# Nanobody designs against a Streptomycetaceae cupin

The target was a cupin from Streptomycetaceae: MNAVDIRSTAAGLPHAWHSLPLGQVGKATVKVLRMDGRPMATETHDTPEALMVIDGTLHLRADDIEVDVHAGQMYLVEAGIAHAVRPGSHGTLVIVDIGGHPPTRPETTTGHPEHSCAP

The starting nanobody, numbered sequentially along the chain, was: EVQLVESGGGVVQPGGSLRLSCAASGSTSSIILMYWYRQAAGIERELIATINSDDITRYVDSVKGRFTISRDNSENTMYLQMNSLRAEDTGLYYCAALTISGGVASMYWGQGTLVTVSS

Modelled complex:
């Protein structure tokens, strides 16, 4: 019933780059995190994920292609595509993915906020 | 469902102090983040401080060193101690809470308490 202010939620998270699950749509989980300029190591997932920038900019590398995702834009990382976060990414990022099983890094969507979950 | 009631606002001189309270009731065990916001006339509502269930706090730069957020779990109450108040701190101060219940996020807001800093 009550709408969640995504920017406010992200701004209040104690740890950057730690996603907070907001809810599920079918098997997909909608999560939010704040970006603080730190780079994030390369990851690869068995399932696709949508990266949606609410404010700021995400500096992404997907395979060998550098992509900047600006506020109001999204980028779909397809399954099996290696991706990393380049330095200087800032703002609010919404992630939609299929949770439950971490393919190459742990990804936890239960209970306490701020569980580590890189994009 | 969570209800939030702010109190402690008033008129103070520059350099003065106030302590705001936010009493929470209802399903308070589902609260994972609490916030103080303020809104001056003609300006967007601004996050000023947050505290999570582990007492990790964050502040915006304009209030660091002057404001302290804290909570008392036995009373389900959050506080904002405001010291060295300035005219720019005038505004309506809101508390907010983010809850997670059954994997679903929801946000609740108080009605606000007015702080006027007048010279």
């Amino acid at each position: 019933m009550n709408a969640v202010d995504i920017r406010s939620t992200a701004a209040g998270l104690p740890h950057a780059w730690h996603s907070l699950p907001l809810g599920q749509v079918g098997k997909a989980t909608v999560k939010v995190l704040r970006m603080d300029g730190r780079p994030m190591a390369t990851e690869t997932h068995d399932t696709p994920e949508a990266l949606m920038v609410i404010d700021g900019t995400l500096h992404l590398r997907a395979d060998d292609i550098e992509v900047d995702v600006h506020a109001g834009q999204m980028y779909l990382v397809e399954a099996g595509i290696a991706h990393a976060v380049r330095p200087g990414s800032h703002g609010t990022l919404v992630i939609v993915d299929i949770g439950g099983h971490p393919p190459t890094r742990p990804e936890t969507t239960t209970g306490h906020p701020e569980h580590s979950c890189a994009p | 469902e969570v209800q939030l009631v702010e109190s402690g606002g008033g008129v103070v001189q520059p350099g003065g102090s106030l302590r705001l309270s936010c009493a929470a009731s209802g399903s308070t065990s589902s609260i994972i983040l609490m916030y103080w916001y303020r809104q001056a006339a003609g300006i967007e509502r601004e996050l000023i401080a947050t505290i999570n269930s582990d007492d990790i706090t964050r502040y915006v730069d304009s209030v660091k060193g002057r404001f302290t957020i804290s909570r008392d779990n036995s009373e389900n109450t959050m506080y904002l101690q405001m010291n060295s108040l300035r005219a720019e701190d005038t505004g309506l101060y809101y508390c907010a809470a983010l809850t997670i219940s059954g994997g679903v996020a929801s946000m609740y807001w108080g009605q606000g308490t007015l702080v006027t800093v007048s010279s």

All structures and binding outcomes here are computed predictions, with no affinity measurements behind them.

1. With S106R in CDR3, the nanobody was predicted to bind far more weakly than the starting design, which remained the reference. The serine had only grazed target N2 and V4, and with arginine the model could not place the binder reliably. A long, charged side chain may not fit so close to the target's N-terminus.

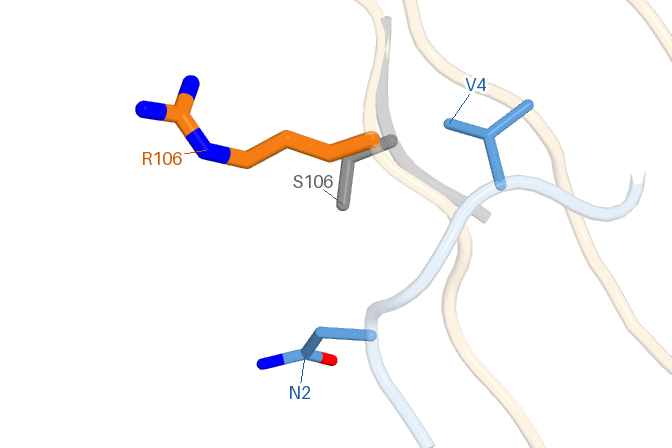
S106R beside target N2 and V4, with the old side chain gray, the new one orange and target residues blue. The close-ups each come from a single predicted structure, whose polar contacts are dashed; the text goes by what most predictions agree on, which may be fewer bonds.

2. M107Q, also in CDR3, outperformed the reference in silico. Glutamine kept the hydrogen bond from its own backbone to target N2, while adding packing against target V4 and a hydrogen bond to the backbone of target D5. An amide can pair with exposed main chain in a way methionine cannot, which probably explained the gain. This design became the reference.

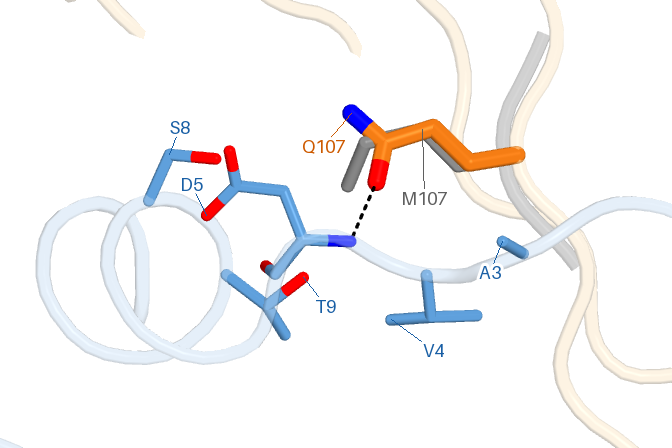
M107Q with target A3, V4, D5, S8 and T9.

3. The CDR2 replacement N52D made binding less likely, by the model, and was dropped. Both side chains made only glancing contact with target P14, but the binder shifted and its I56 lost its packing against that proline. The cost may therefore have been indirect.

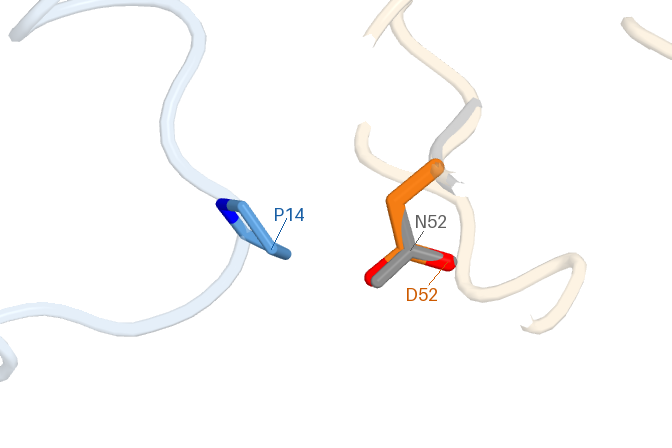
N52D near target P14, with the old binder superposed on the new pose.

4. L33D in CDR1 underperformed the reference by a wide margin in silico. Leucine had lain lightly against target T9, G12 and L13, at the end of a short helix, and the aspartate design had no dependable binding mode. These residues offer a carboxylate no countercharge, so removing its water was probably costly. Leucine stayed.

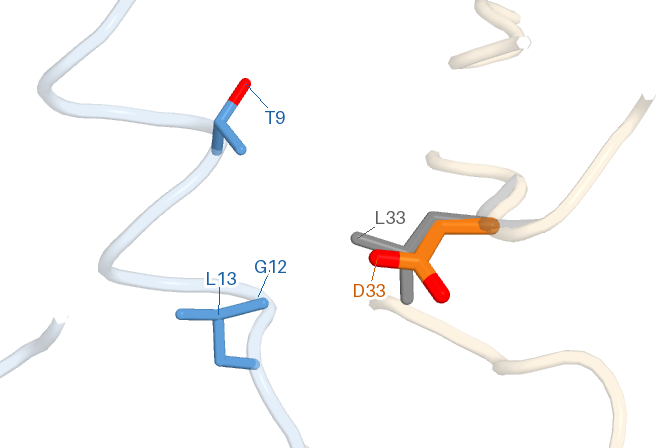
L33D superposed on the earlier pose, with target T9, G12 and L13.

5. The CDR3 pair G103L+Y108T was predicted to bind more weakly and was not kept. Leucine reached target P21 and Q24 and formed a main-chain hydrogen bond with target G23, while binder I100 also gained contact with that proline. Threonine, however, gave up most of the tyrosine's contact with target N2. That loss may have outweighed the gains, though neither replacement was tested alone.

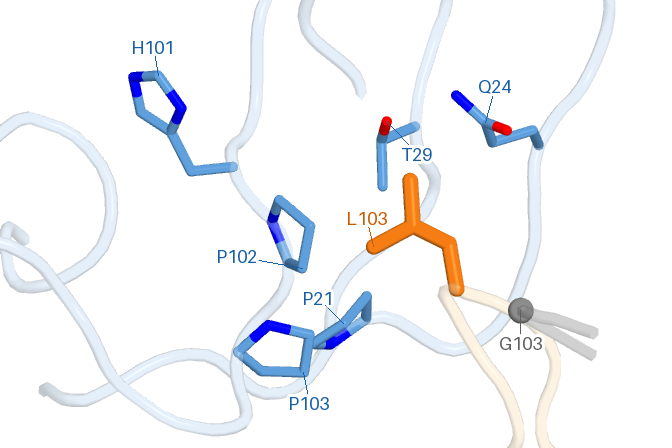
G103L among target residues including P21, Q24 and T29.

6. G103L+Y108R was far less likely to bind than the reference, by the model, and was also discarded. Leucine made the same contacts as in design 5. Arginine left target N2 and only brushed target M1, and binder S106 lost its hydrogen bond to the backbone of target N2. Since designs 5 and 6 differed only at position 108, arginine appeared even less suitable there than threonine.

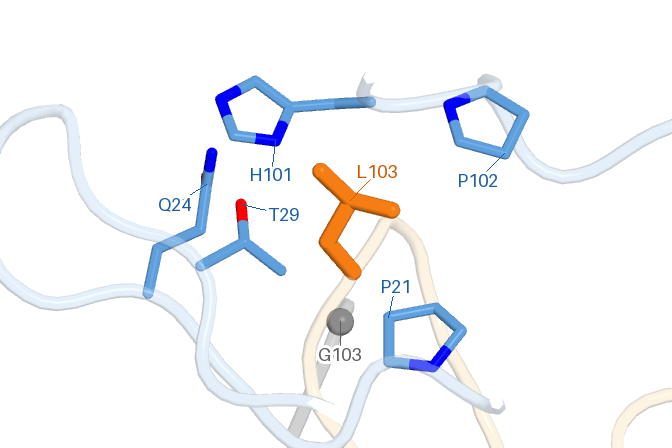
G103L with target P21, Q24, T29, H101 and P102.

7. L98I+V104D, both in CDR3, performed about as well as the reference in silico and was not adopted. Position 98 exchanged target V4 for T9, and aspartate lay against target M1 as valine had. Binder Y37 moved its hydrogen bond with target S8 to that residue's backbone, binder I56 reached target H15, and binder R58 bonded to the backbone of target L13. These rearrangements brought no net benefit.

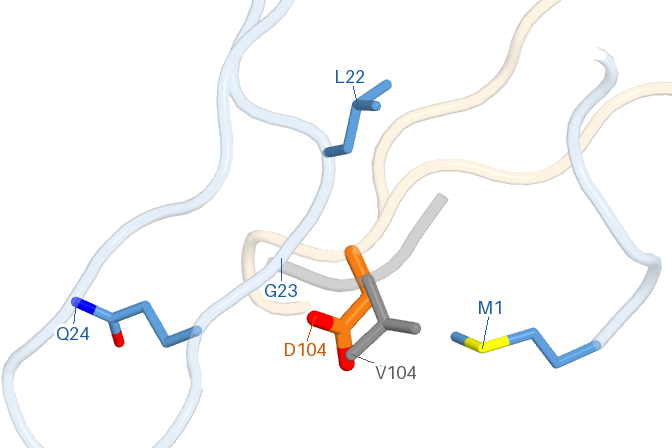
V104D with target M1, L22, G23 and Q24.

8. R58Y+G103F was predicted to bind more tightly and became the reference. In CDR2, arginine had bonded to the backbone of target A11 and touched target P14 and R34, bringing positive charges together. Tyrosine simply rested against target A11. In CDR3, where glycine had skimmed target L22 and G23, phenylalanine covered target P21 and Q24 and made a main-chain hydrogen bond with G23. Binder L33 also gained packing with target T9, and binder Y37 a hydrogen bond to target D5. Both charge relief and new packing may have helped, but this design could not separate them.

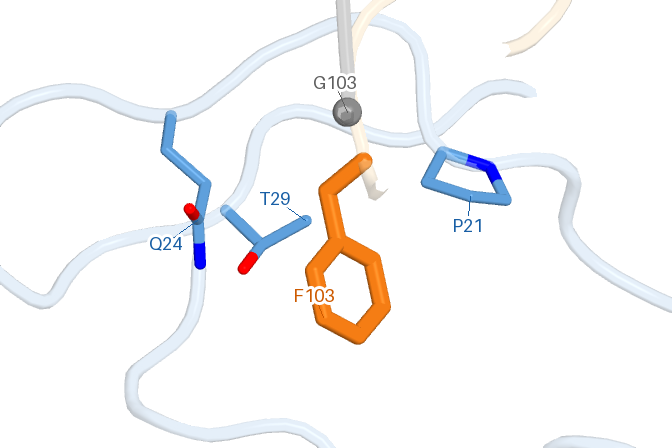
G103F with target P21, Q24 and T29.

9. I56R in CDR2 greatly underperformed the new reference in silico and was rejected. Isoleucine had sat against the ring of target P14, whereas arginine hardly engaged target P14 or H15. Losing that nonpolar contact was the likely cause, perhaps compounded by a positive charge in the neighborhood of target R34.

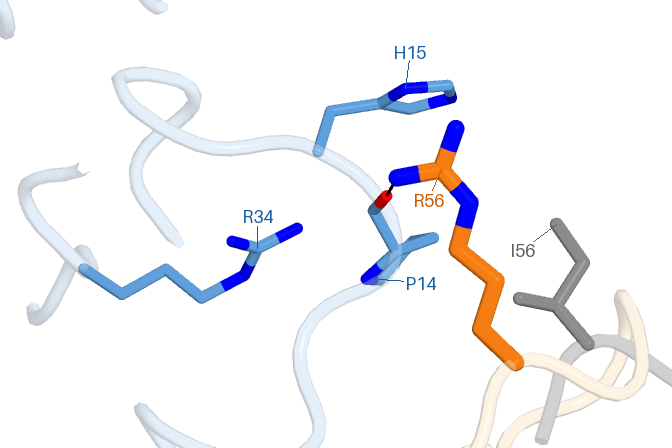
I56R with target P14, H15 and R34.

10. The reversion Q107M left the design much less likely to bind, by the model. No reliable complex emerged with methionine, so glutamine stayed. Together with design 2, this suggested that the glutamine's contacts with target V4 and the backbone of target D5 helped anchor CDR3.

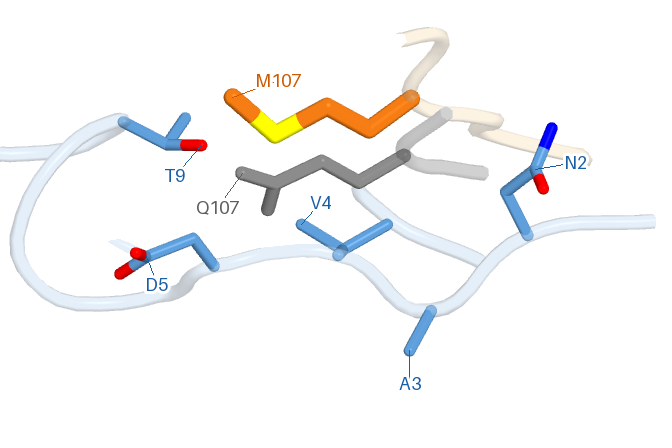
Q107M with target N2, A3, V4, D5 and T9.

11. Much weaker binding was predicted for L98T, which was set aside. Leucine had made a hydrophobic contact with target V4, and with threonine the binder's placement became uncertain. Isoleucine, also beta-branched, had been tolerated in design 7, so threonine's smaller size and polarity seemed likelier causes than branching alone.

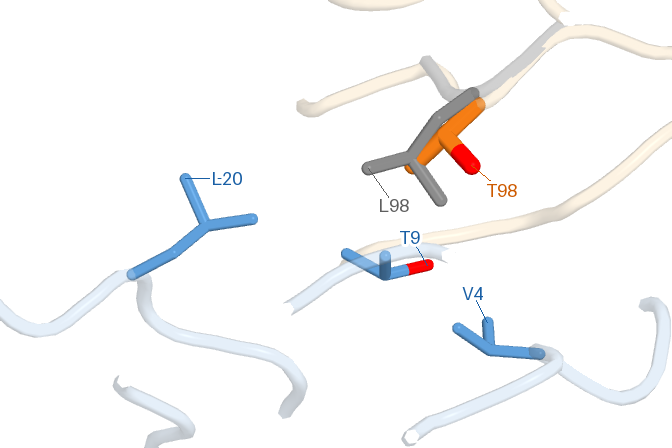
L98T superposed on the earlier pose, with target V4, T9 and L20.

12. In CDR2, T50Q underperformed badly in silico and was not retained. Threonine had fitted against target G12, where the absence of a side chain lets the helix approach closely. The glutamine design could not be docked with confidence, plausibly because the longer side chain had no room.

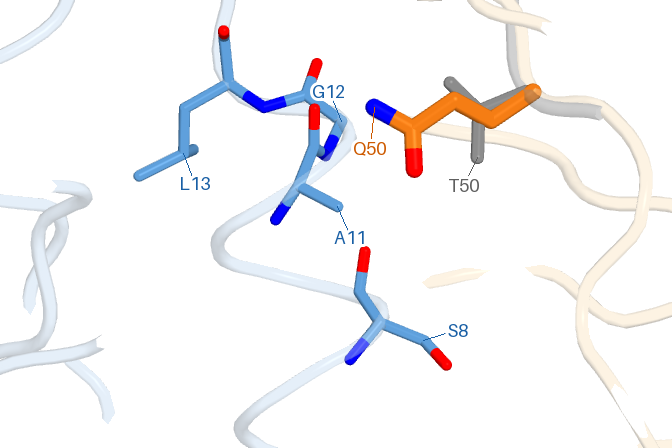
T50Q superposed on the earlier pose, with target S8, A11, G12 and L13.

13. S106I was predicted to bind far more weakly, leaving the reference unchanged. Serine's hydrogen bond to the backbone of target N2 disappeared, and isoleucine lay against target M1 while binder V104 lost its own contact there. With arginine also disfavored in design 1, the position appeared to need a small, polar side chain.

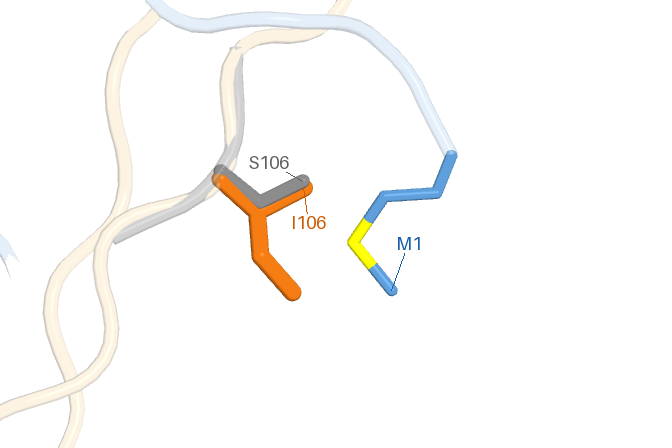
S106I near target M1, with the old binder superposed on the new pose.

14. I100L in CDR3 was more likely to bind, by the model, and became the reference. Isoleucine had leaned on target L20, whereas leucine met the next residue of the strand, P21. The two side chains are equal in size and similarly hydrophobic, so the gain probably came from a shape better matched to the strand.

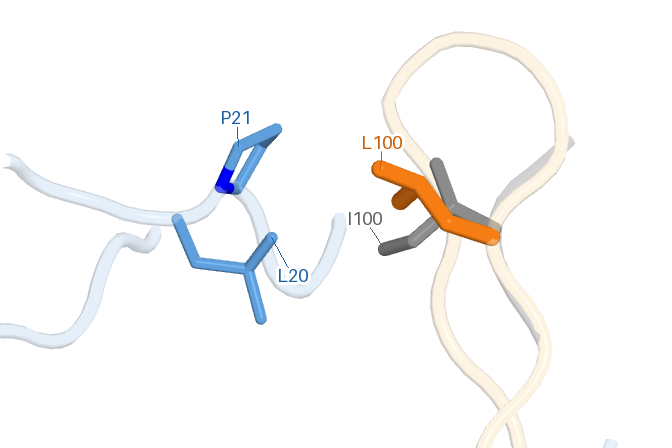
I100L with target L20 and P21.

15. N52D, made this time in the updated reference, strongly underperformed in silico and was dropped. Aspartate settled against target P14, binder T50 bonded to the backbone of target G12, and binder L47 moved from target S8 to A11. Meanwhile binder L33 lost its packing with target T9, and binder Y37 its hydrogen bond to target D5. As in design 3, the replacement seemed to disturb useful contacts elsewhere.

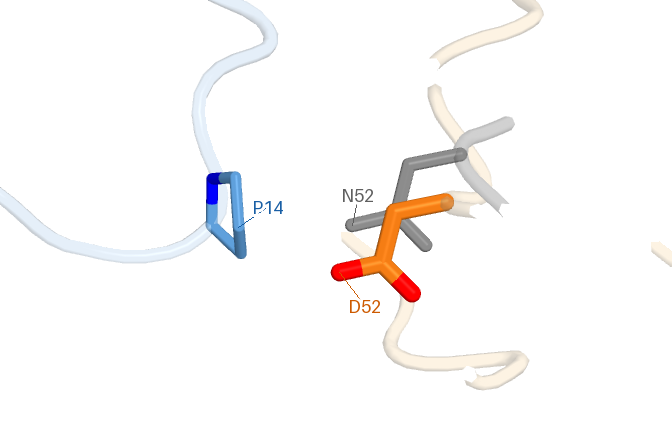
N52D beside target P14.

16. L98I+F103L was predicted to bind much more weakly and was not carried forward. Leucine at 103 preserved the contacts with target P21, G23 and Q24, while position 98 again traded target V4 for T9. Along the helix, binder Y37, L47 and T50 gained contacts, but binder L33 lost its packing with target T9 and G12, and binder Y35 with target S8. Either this rearrangement or the loss of the aromatic ring could have been responsible.

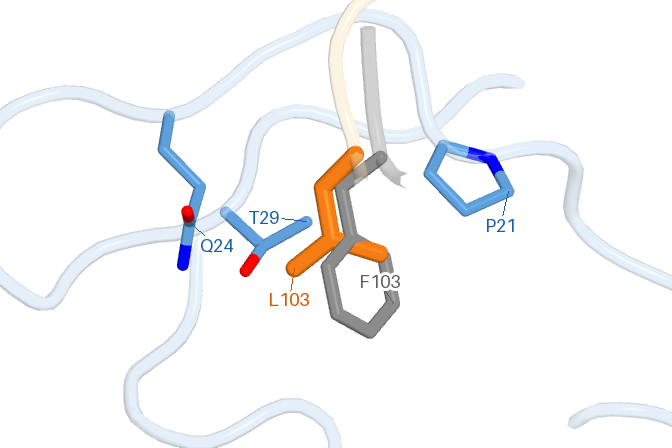
F103L with target P21, Q24 and T29.

17. Q107M, now in a binder carrying L100, was again far less likely to bind, by the model. As in design 10, removing the amide that reached the backbone of target D5 left no trustworthy complex. Glutamine was retained.

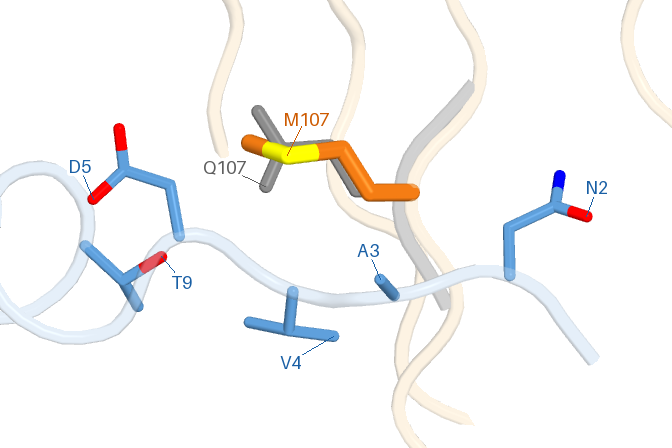
Q107M superposed on the earlier pose, with target N2, A3, V4, D5 and T9.

18. The reversion F103G heavily underperformed the reference in silico, so phenylalanine stayed. Glycine kept only faint contact with target P21, L22 and G23, losing both the packing against target P21 and Q24 and the main-chain hydrogen bond. This isolated the value of F103, whose ring probably helped hold the loop against the strand. The separate contribution of R58Y remained unknown.

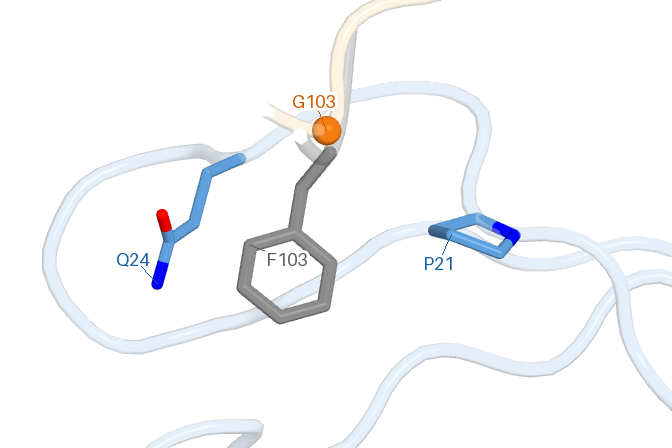
F103G with target P21 and Q24.

19. For N52S, predicted binding was far weaker, and the reference stood. Serine engaged target P14 more closely than asparagine had, and binder Y35 gained packing with target T9. These contacts did not explain the result.

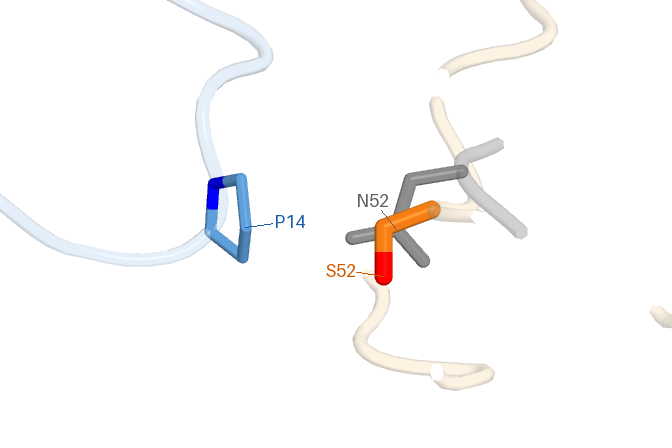
N52S beside target P14.

The best design overall was design 14, which carried R58Y+I100L+G103F+M107Q. It far outperformed the starting nanobody in silico, and its interface was predicted with moderate confidence.

Its sequence was: EVQLVESGGGVVQPGGSLRLSCAASGSTSSIILMYWYRQAAGIERELIATINSDDITYYVDSVKGRFTISRDNSENTMYLQMNSLRAEDTGLYYCAALTLSGFVASQYWGQGTLVTVSS

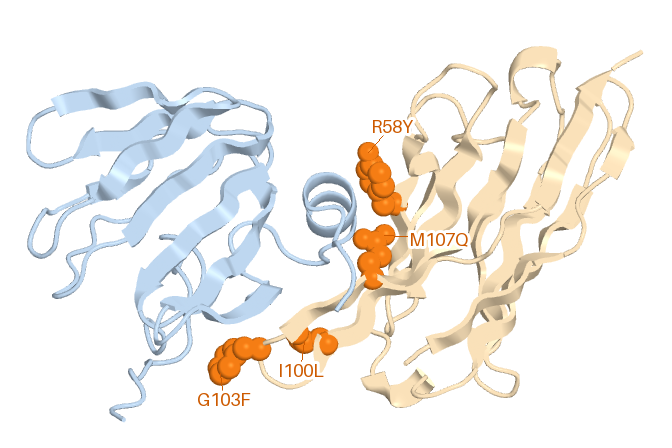
The final complex, with the target pale blue, the binder pale orange and the side chains that differ from the start as orange spheres.

The predictions favored a binder whose CDR3 held both the target's N-terminus and its strand from L20 to Q24. At the N-terminus, they preferred glutamine at binder position 107 and a small serine at 106, both hydrogen bonding to target backbone, with hydrophobic leucine at 98 and probably tyrosine at 108. Along the strand, they preferred leucine at 100 and phenylalanine at 103 against target P21, accompanied by main-chain hydrogen bonds from binder F103 and A105.

Around the target's helix and P14, the model favored uncharged binder residues: nonpolar L33 and I56, a compact T50, and asparagine rather than aspartate or serine at 52. Binder Y35 and Y37 supplied hydrogen bonds, though neither was varied, and Y58 avoided a like charge beside target R34. The predictions argued against aspartate at binder position 33, arginine at 56, 106 or 108, extra bulk at 50 or 106, threonine at 98, glycine at 103 and methionine at 107.